Refining a nanobody against the Clp R domain of Hsp104

The target is the Clp R domain of heat shock protein 104 (Hsp104), a protein-disaggregating chaperone from Saccharomyces cerevisiae. The site is a largely helical surface with exposed hydrophobic side chains, bordered by an acidic loop.

Target sequence: QTQFTERALTILTLAQKLASDHQHPQLQPIHILAAFIETPEDGSVPYLQNLIEKGRYDYDLFKKVVNRNLVRIPQQQPAPAEITPSYALGKVLQDAAKIQKQQKDSFIAQDHILFALFNDSSIQQIFKEAQVDIEAIKQQALELRGN

Starting nanobody: EVQLLESGGGEVQPGGSLRLSCAASGFTFSDYDMSWYRQAPGKQREWVSVISLGGTTYYAESVKGRFTISRDNAKNTLYLQMSSLRAEDTAVYYCAKLSVENLEIRTYWGQGTLVTVKP

The two are predicted to dock like this:
């Protein structure tokens, strides 16, 4: 039985909608990353936004870089009957579960998914392009967890 | 067994309103995010709206301000209130539940309900 927190499940739901919105045939790690930056209708600040802004990075630039890379993925025409998970996405979910177990947490949460994303080379390239240091974000996330 | 049954579709004039319902069974409804999707003839299924188990809502840009998603956990029912309907809203509307089983994403779909907005 897979045990995800409410927010982690919502991130996966939003990732699927993002792939659908862009007519992408596969669900890829970038769709999960893009889901982290989606603003809820209630206007609450996304977890990743908080980490980036606390690190004094430019969140608006980060969003632009993510969106630029998202729209560069080739669309499929005609659209496929369903969107299938990519191999890289499966690896992210497996890594998130490993991180959750290593940290001895009861549920796979959004921080585990974010840390798993950092192992993906396409995500590493996006953070480099956006000039956001992954290790700084990891450290801030670990400090927040200590509370 | 997960079952999702949509209802409330029909024909409507442009500018009109419809309320869609999705009766859910076979799982603990209140523990899951629930979504609406739609599929127009000849097009891929597209996302319309999601409501989280905690009640947070998200909408596709094309329907913001016109559609409202809601849920009644006591009745295991998901709703979509549609207003200011346009011809481009014509589609089969599907209720959906996303699950992660054995670290694999799986989506359960209803059979759909047809909404036709007259030209």
């Amino acid at each position: 039985q897979t045990q995800f927190t409410e927010r982690a499940l919502t991130i996966l739901t939003l990732a699927q909608k993002l792939a659908s919105d862009h007519q992408h045939p596969q669900l890829q790690p970038i769709h999960i990353l893009a889901a982290f930056i989606e603003t809820p209708e209630d206007g609450s600040v996304p977890y990743l936004q908080n980490l980036i802004e606390k690190g004094r990075y430019d969140y608006d630039l980060f969003k632009k870089v993510v969106n630029r890379n998202l729209v560069r993925i080739p669309q499929q025409q005609p659209a496929p009957a369903e969107i299938t998970p990519s191999y890289a996405l499966g690896k992210v979910l497996q890594d998130a579960a490993k991180i959750q177990k290593q940290q001895k947490d009861s549920f796979i949460a959004q921080d585990h998914i974010l840390f798993a994303l950092f192992n993906d080379s396409s995500i590493q390239q996006i953070f480099k392009e956006a000039q956001v240091d992954i290790e700084a974000i990891k450290q801030q996330a670990l400090e927040l967890r200590g509370n | 067994e997960v079952q999702l049954l949509e209802s409330g579709g029909g024909e409507v004039q442009p500018g009109g309103s419809l309320r869609l319902s999705c009766a859910a069974s076979g799982f603990t409804f209140s523990d899951y995010d629930m979504s609406w999707y739609r599929q127009a003839p000849g097009k891929q299924r597209e996302w319309v709206s999601v409501i989280s188990l905690g009640g947070t809502t998200y909408y596709a840009e094309s329907v913001k301000g016109r559609f409202t998603i809601s849920r009644d956990n006591a009745k295991n029912t998901l709703y979509l209130q549609m207003s200011s309907l346009r011809a481009e809203d014509t589609a089969v509307y599907y209720c959906a539940k996303l699950s992660v089983e054995n670290l694999e994403i799986r989506t359960y779909w209803g059979q759909g309900t047809l909404v036709t907005v007259k030209p």

All structures and outcomes here are a model's predictions, plausible but untested by experiment. Numbering runs sequentially along each chain. Each step mutates the best nanobody so far, the incumbent, and is judged against it.

Step 1 makes Y58L in CDR2, where the tyrosine rests against target T10, L14, T39 and P40. The mutation is predicted to be tolerated, without displacing the incumbent. Leucine touches target L14 and E41, perhaps preserving enough hydrophobic contact to stand in for the ring.

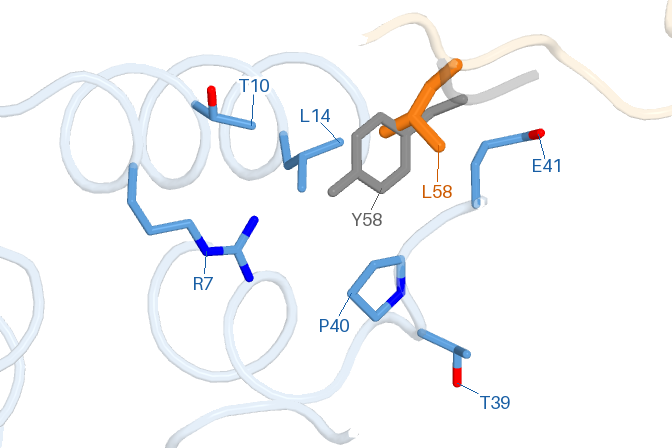
Y58L, with the old side chain gray, the new one orange and target R7, T10, L14, T39, P40 and E41 blue. Only one of the repeated predictions is pictured each time, with dashes for its possible hydrogen bonds; the description keeps to bonds found in a majority of the models.

Step 2, E104R, reverses the charge of a CDR3 residue with no lasting target contact. Predicted binding is weaker. The nanobody cannot be placed reliably, so contacts offer no explanation.

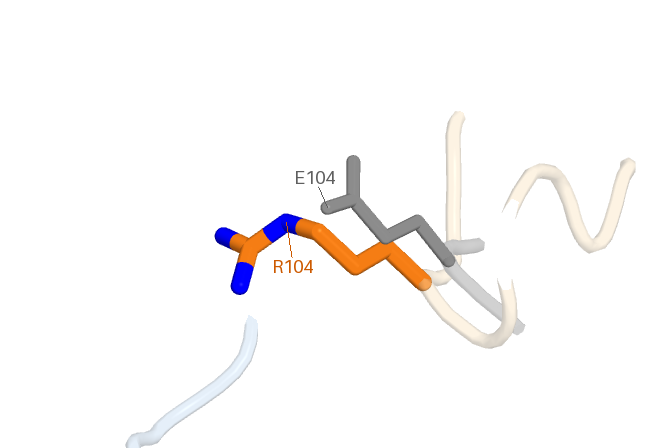
E104R, with no target residue near enough to draw.

Step 3 introduces T57I in CDR2, where the threonine's backbone hydrogen-bonds to that of target E41. This is expected to enhance affinity greatly, and it becomes the incumbent. Isoleucine keeps the bond and adds packing against E41, while binder T56 and Y58 gain contact with target P40 and E38, respectively. A closer fit along the acidic loop probably outweighs the lost salt bridge between binder K64 and target E41.

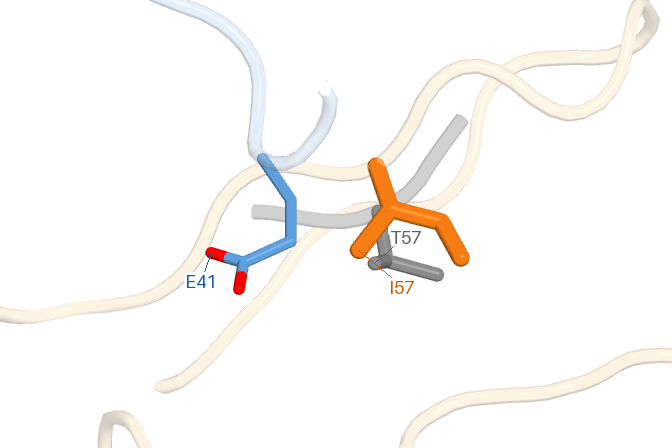
T57I beside target E41.

Step 4 tries Y58Q. The tyrosine now hydrogen-bonds to target R7 and lies against T10, L14, E38, T39 and P40. The design ranks far worse. Glutamine touches only target E41. Since leucine is tolerated earlier, the likely problem is a polar side chain giving up hydrophobic contact around target L14.

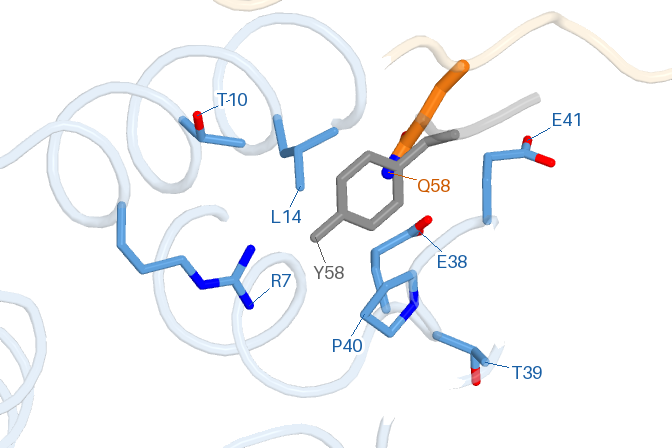
Y58Q among target R7, T10, L14 and E38 to E41.

Step 5 combines D33N, L53W and I57T. In CDR1, D33 hydrogen-bonds to and packs against target T10 and T13; in CDR2, L53 touches target E6 and I57 touches E41. The set is expected to reduce affinity. Tryptophan reaches further, to target T2, T5 and L9, but asparagine and threonine retain only hydrogen bonds. Their lost packing may outweigh that gain, though the effects cannot be separated.

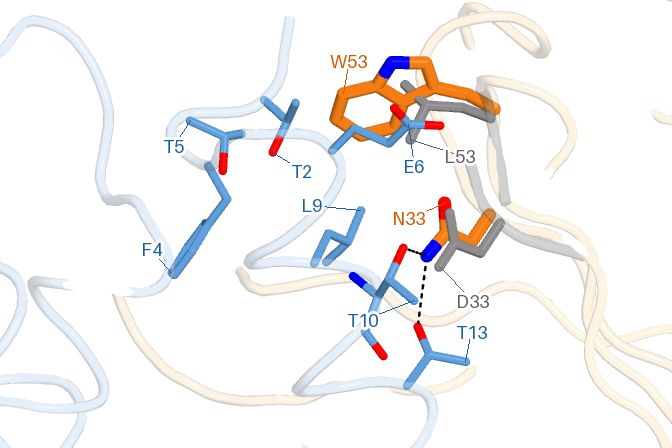
D33N and L53W near target T2, T5, E6, L9, T10 and T13.

Step 6 brings together D33S, G55H and V100F. The aspartate bonds to target T10 and T13, the CDR2 glycine grazes E6, and the CDR3 valine meets F4. Predicted binding is much weaker. No dependable binding arrangement emerges, and no single mutation can be blamed.

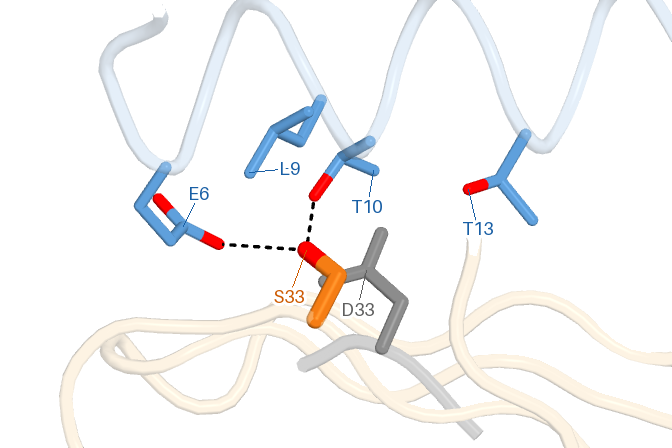
D33S with target E6, L9, T10 and T13.

Step 7, G54I, replaces a CDR2 glycine whose backbone hydrogen-bonds to target E6. It ranks slightly worse. Isoleucine trades that bond for packing against E6, and binder Y58 loses target R7 and T10. Glycine's flexibility may help the loop settle.

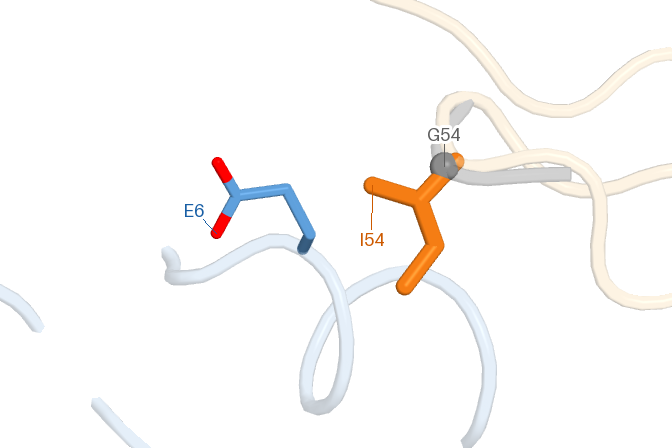
G54I next to target E6.

Step 8 makes L103F in CDR3, where leucine contacts target F4, L93 and Q94. Predicted binding is essentially unchanged, and the incumbent stays. Phenylalanine sits against target L93 and A97, apparently exchanging one hydrophobic fit for a comparable one.

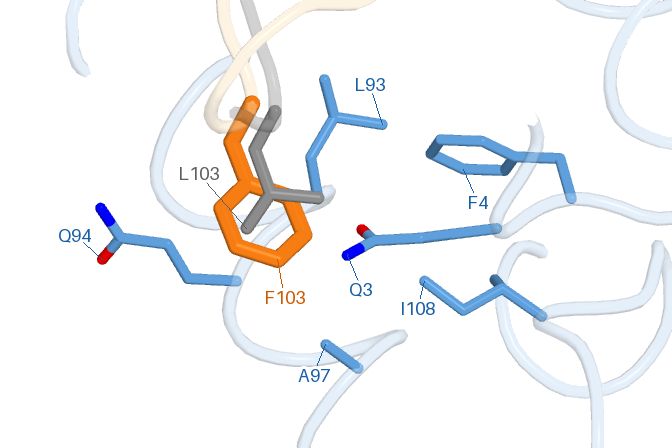
L103F among target F4, L93, Q94 and A97.

Step 9 tests L53N, at the leucine lying against target E6. It ranks level with the incumbent and is not kept. Asparagine touches E6 too, suggesting that this contact does not require a hydrophobic side chain.

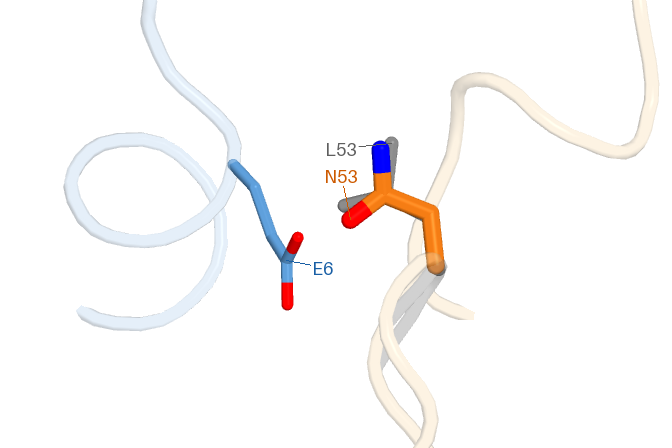
L53N beside target E6.

Step 10 changes CDR2 with V50L, Y58N and Y59K. The valine brushes target T13 and L14, Y58 spans the target's helix and acidic loop, and Y59 leans on target E41. The combination is predicted to be very damaging. Leucine contacts target L14 and the lysine's backbone bonds to E41, but asparagine touches only E41. The resemblance to Y58Q makes loss of the ring a plausible, though unisolated, cause.

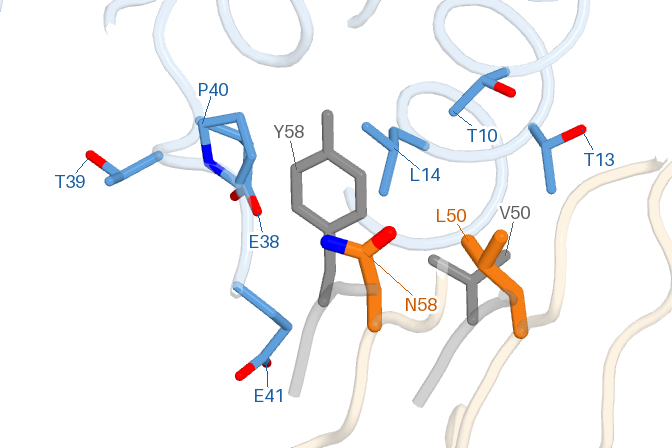
Y58N and V50L with target T10, T13, L14 and E38 to E41.

Step 11 applies G55Y, I57G and Y58R. The glycine skims target E6, while the isoleucine and tyrosine hold the acidic loop. This design ranks far worse. The nanobody shifts, and although arginine forms a salt bridge with target E38 and bonds to the T39 backbone, binder positions 55 and 57 make no stable contact. Matching the loop's charge seems a poor substitute for fitting its shape.

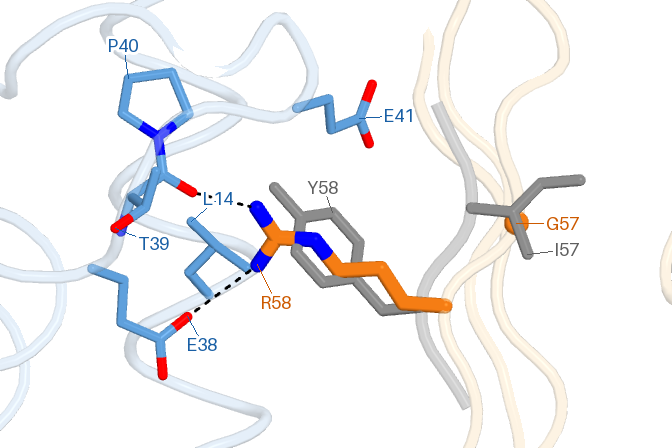
Y58R and I57G near target L14 and E38 to E41, with the old binder overlaid on the new pose.

Step 12 joins S52Y, Y58V and L103T. The CDR2 serine hydrogen-bonds to target E6, the tyrosine bridges helix and loop, and the leucine meets target F4, L93 and Q94. Affinity is expected to fall sharply. The modelled complex is too uncertain to read, though shrinking two packing residues while enlarging the serine could spoil the fit.

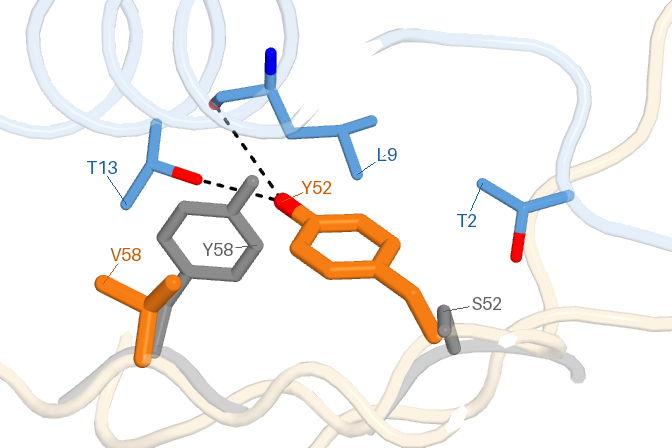
Y58V and S52Y with target T2, L9 and T13, the old binder superimposed on the new pose.

Step 13 introduces L53F and T56R in CDR2 and I105V in CDR3, at residues touching target E6, P40 and L93, respectively. Predicted binding is stronger, and all three enter the incumbent. Phenylalanine adds target T5 and L9, and valine moves to L27. Arginine keeps target P40, forms salt bridges with E6 and D42 and hydrogen-bonds to S44, despite approaching the positive R7. Broader packing and charge pairing may both contribute.

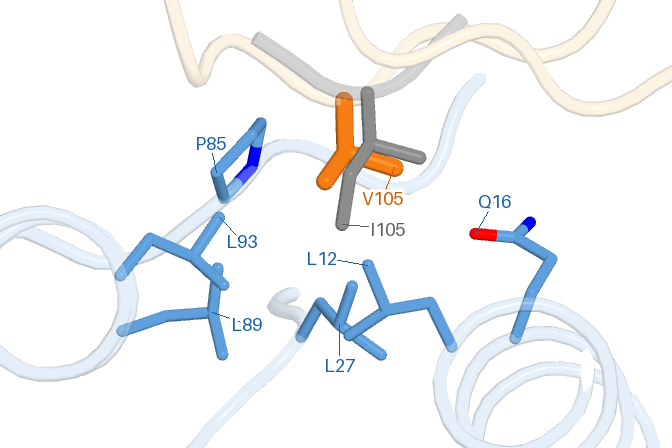
I105V among target L12, Q16, L27, P85, L89 and L93.

Step 14 makes R56T, I57T and E104Q, altering that salt-bridging arginine, the isoleucine against target E41 and a glutamate with no regular partner. Together they are predicted to be tolerated, and the incumbent stands. Binder T56 hydrogen-bonds to target E6, T57 keeps its backbone bond, and Q104 just reaches target P85. The contacts do not explain why undoing T57I appears to cost so little here.

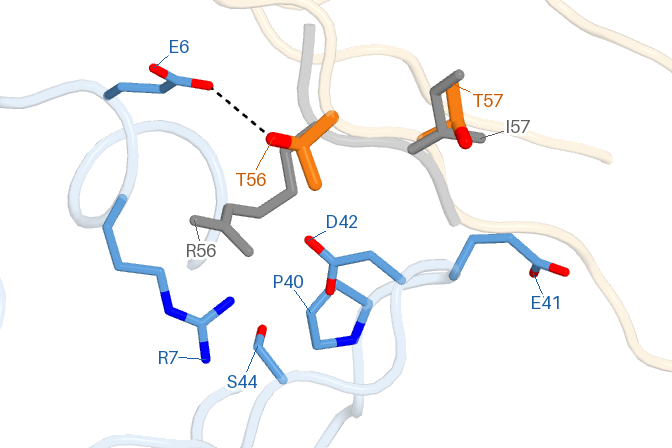
R56T and I57T near target E6, R7, P40, E41, D42 and S44.

Step 15, D33P, replaces the aspartate that hydrogen-bonds to target T10 and T13 and now also touches L9. It is predicted to be slightly advantageous and is carried forward. Proline gives up those bonds but lies against target L9 and T10, while binder Y32 gains target L9 and binder T107 bonds to target Q16. A stiffer CDR1, with no charge to bury here, may repay the loss.

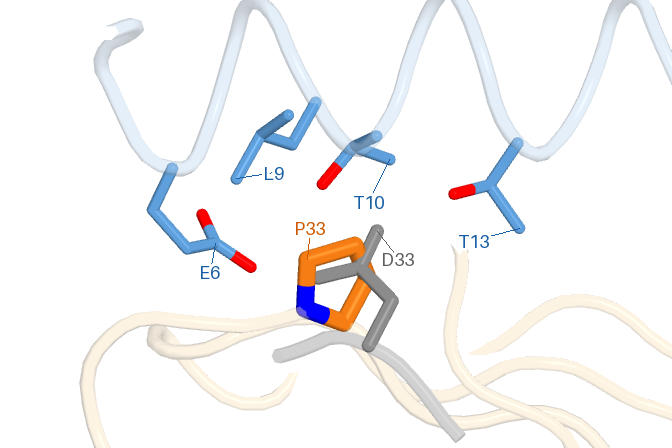
D33P facing target E6, L9, T10 and T13.

Step 16 combines P33D, S52T and R56T. The proline touches target L9 and T10, the serine T10, and the arginine P40 and S44. The result ranks far worse. Aspartate recovers its hydrogen bonds and T52 bonds to target E6, but T56 keeps only target P40, and binder T107 loses target Q16. Those losses may matter, yet they hardly explain so large a drop.

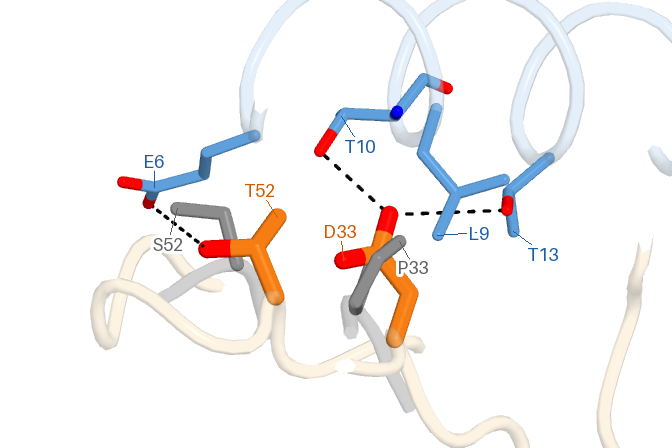
P33D and S52T beside target E6, L9, T10 and T13.

The best design is the incumbent from step 15, carrying D33P, L53F, T56R, T57I and I105V. Its predicted binding is far stronger than the starting nanobody's, and its interface is modelled with confidence.

Final nanobody: EVQLLESGGGEVQPGGSLRLSCAASGFTFSDYPMSWYRQAPGKQREWVSVISFGGRIYYAESVKGRFTISRDNAKNTLYLQMSSLRAEDTAVYYCAKLSVENLEVRTYWGQGTLVTVKP

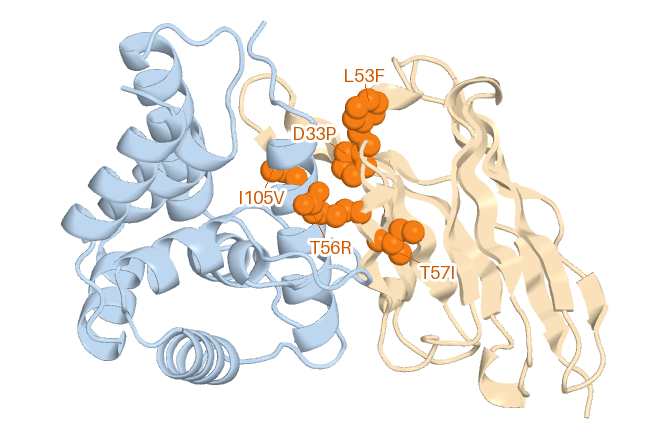
The final complex, with the target pale blue, the binder pale orange and side chains that differ from the start as orange spheres.

The predictions favor a binder whose CDR2 fits closely between the target's helix and acidic loop. Binder position 58 wants a sizeable, largely hydrophobic side chain reaching target L14: tyrosine, or leucine in the starting background. Position 57 pairs its backbone with target E41, and isoleucine there gives the clearest single gain, although threonine is tolerated in one later combination. Proline is slightly preferred at binder position 33, while F53, R56 and V105 are supported only as a group. In CDR3, L98 and V100 supply hydrophobic contact around target L12 and F4, and position 103 accepts leucine or phenylalanine. The predictions disfavor polar or charged replacements for Y58, arginine at 104 and, mildly, isoleucine in place of G54.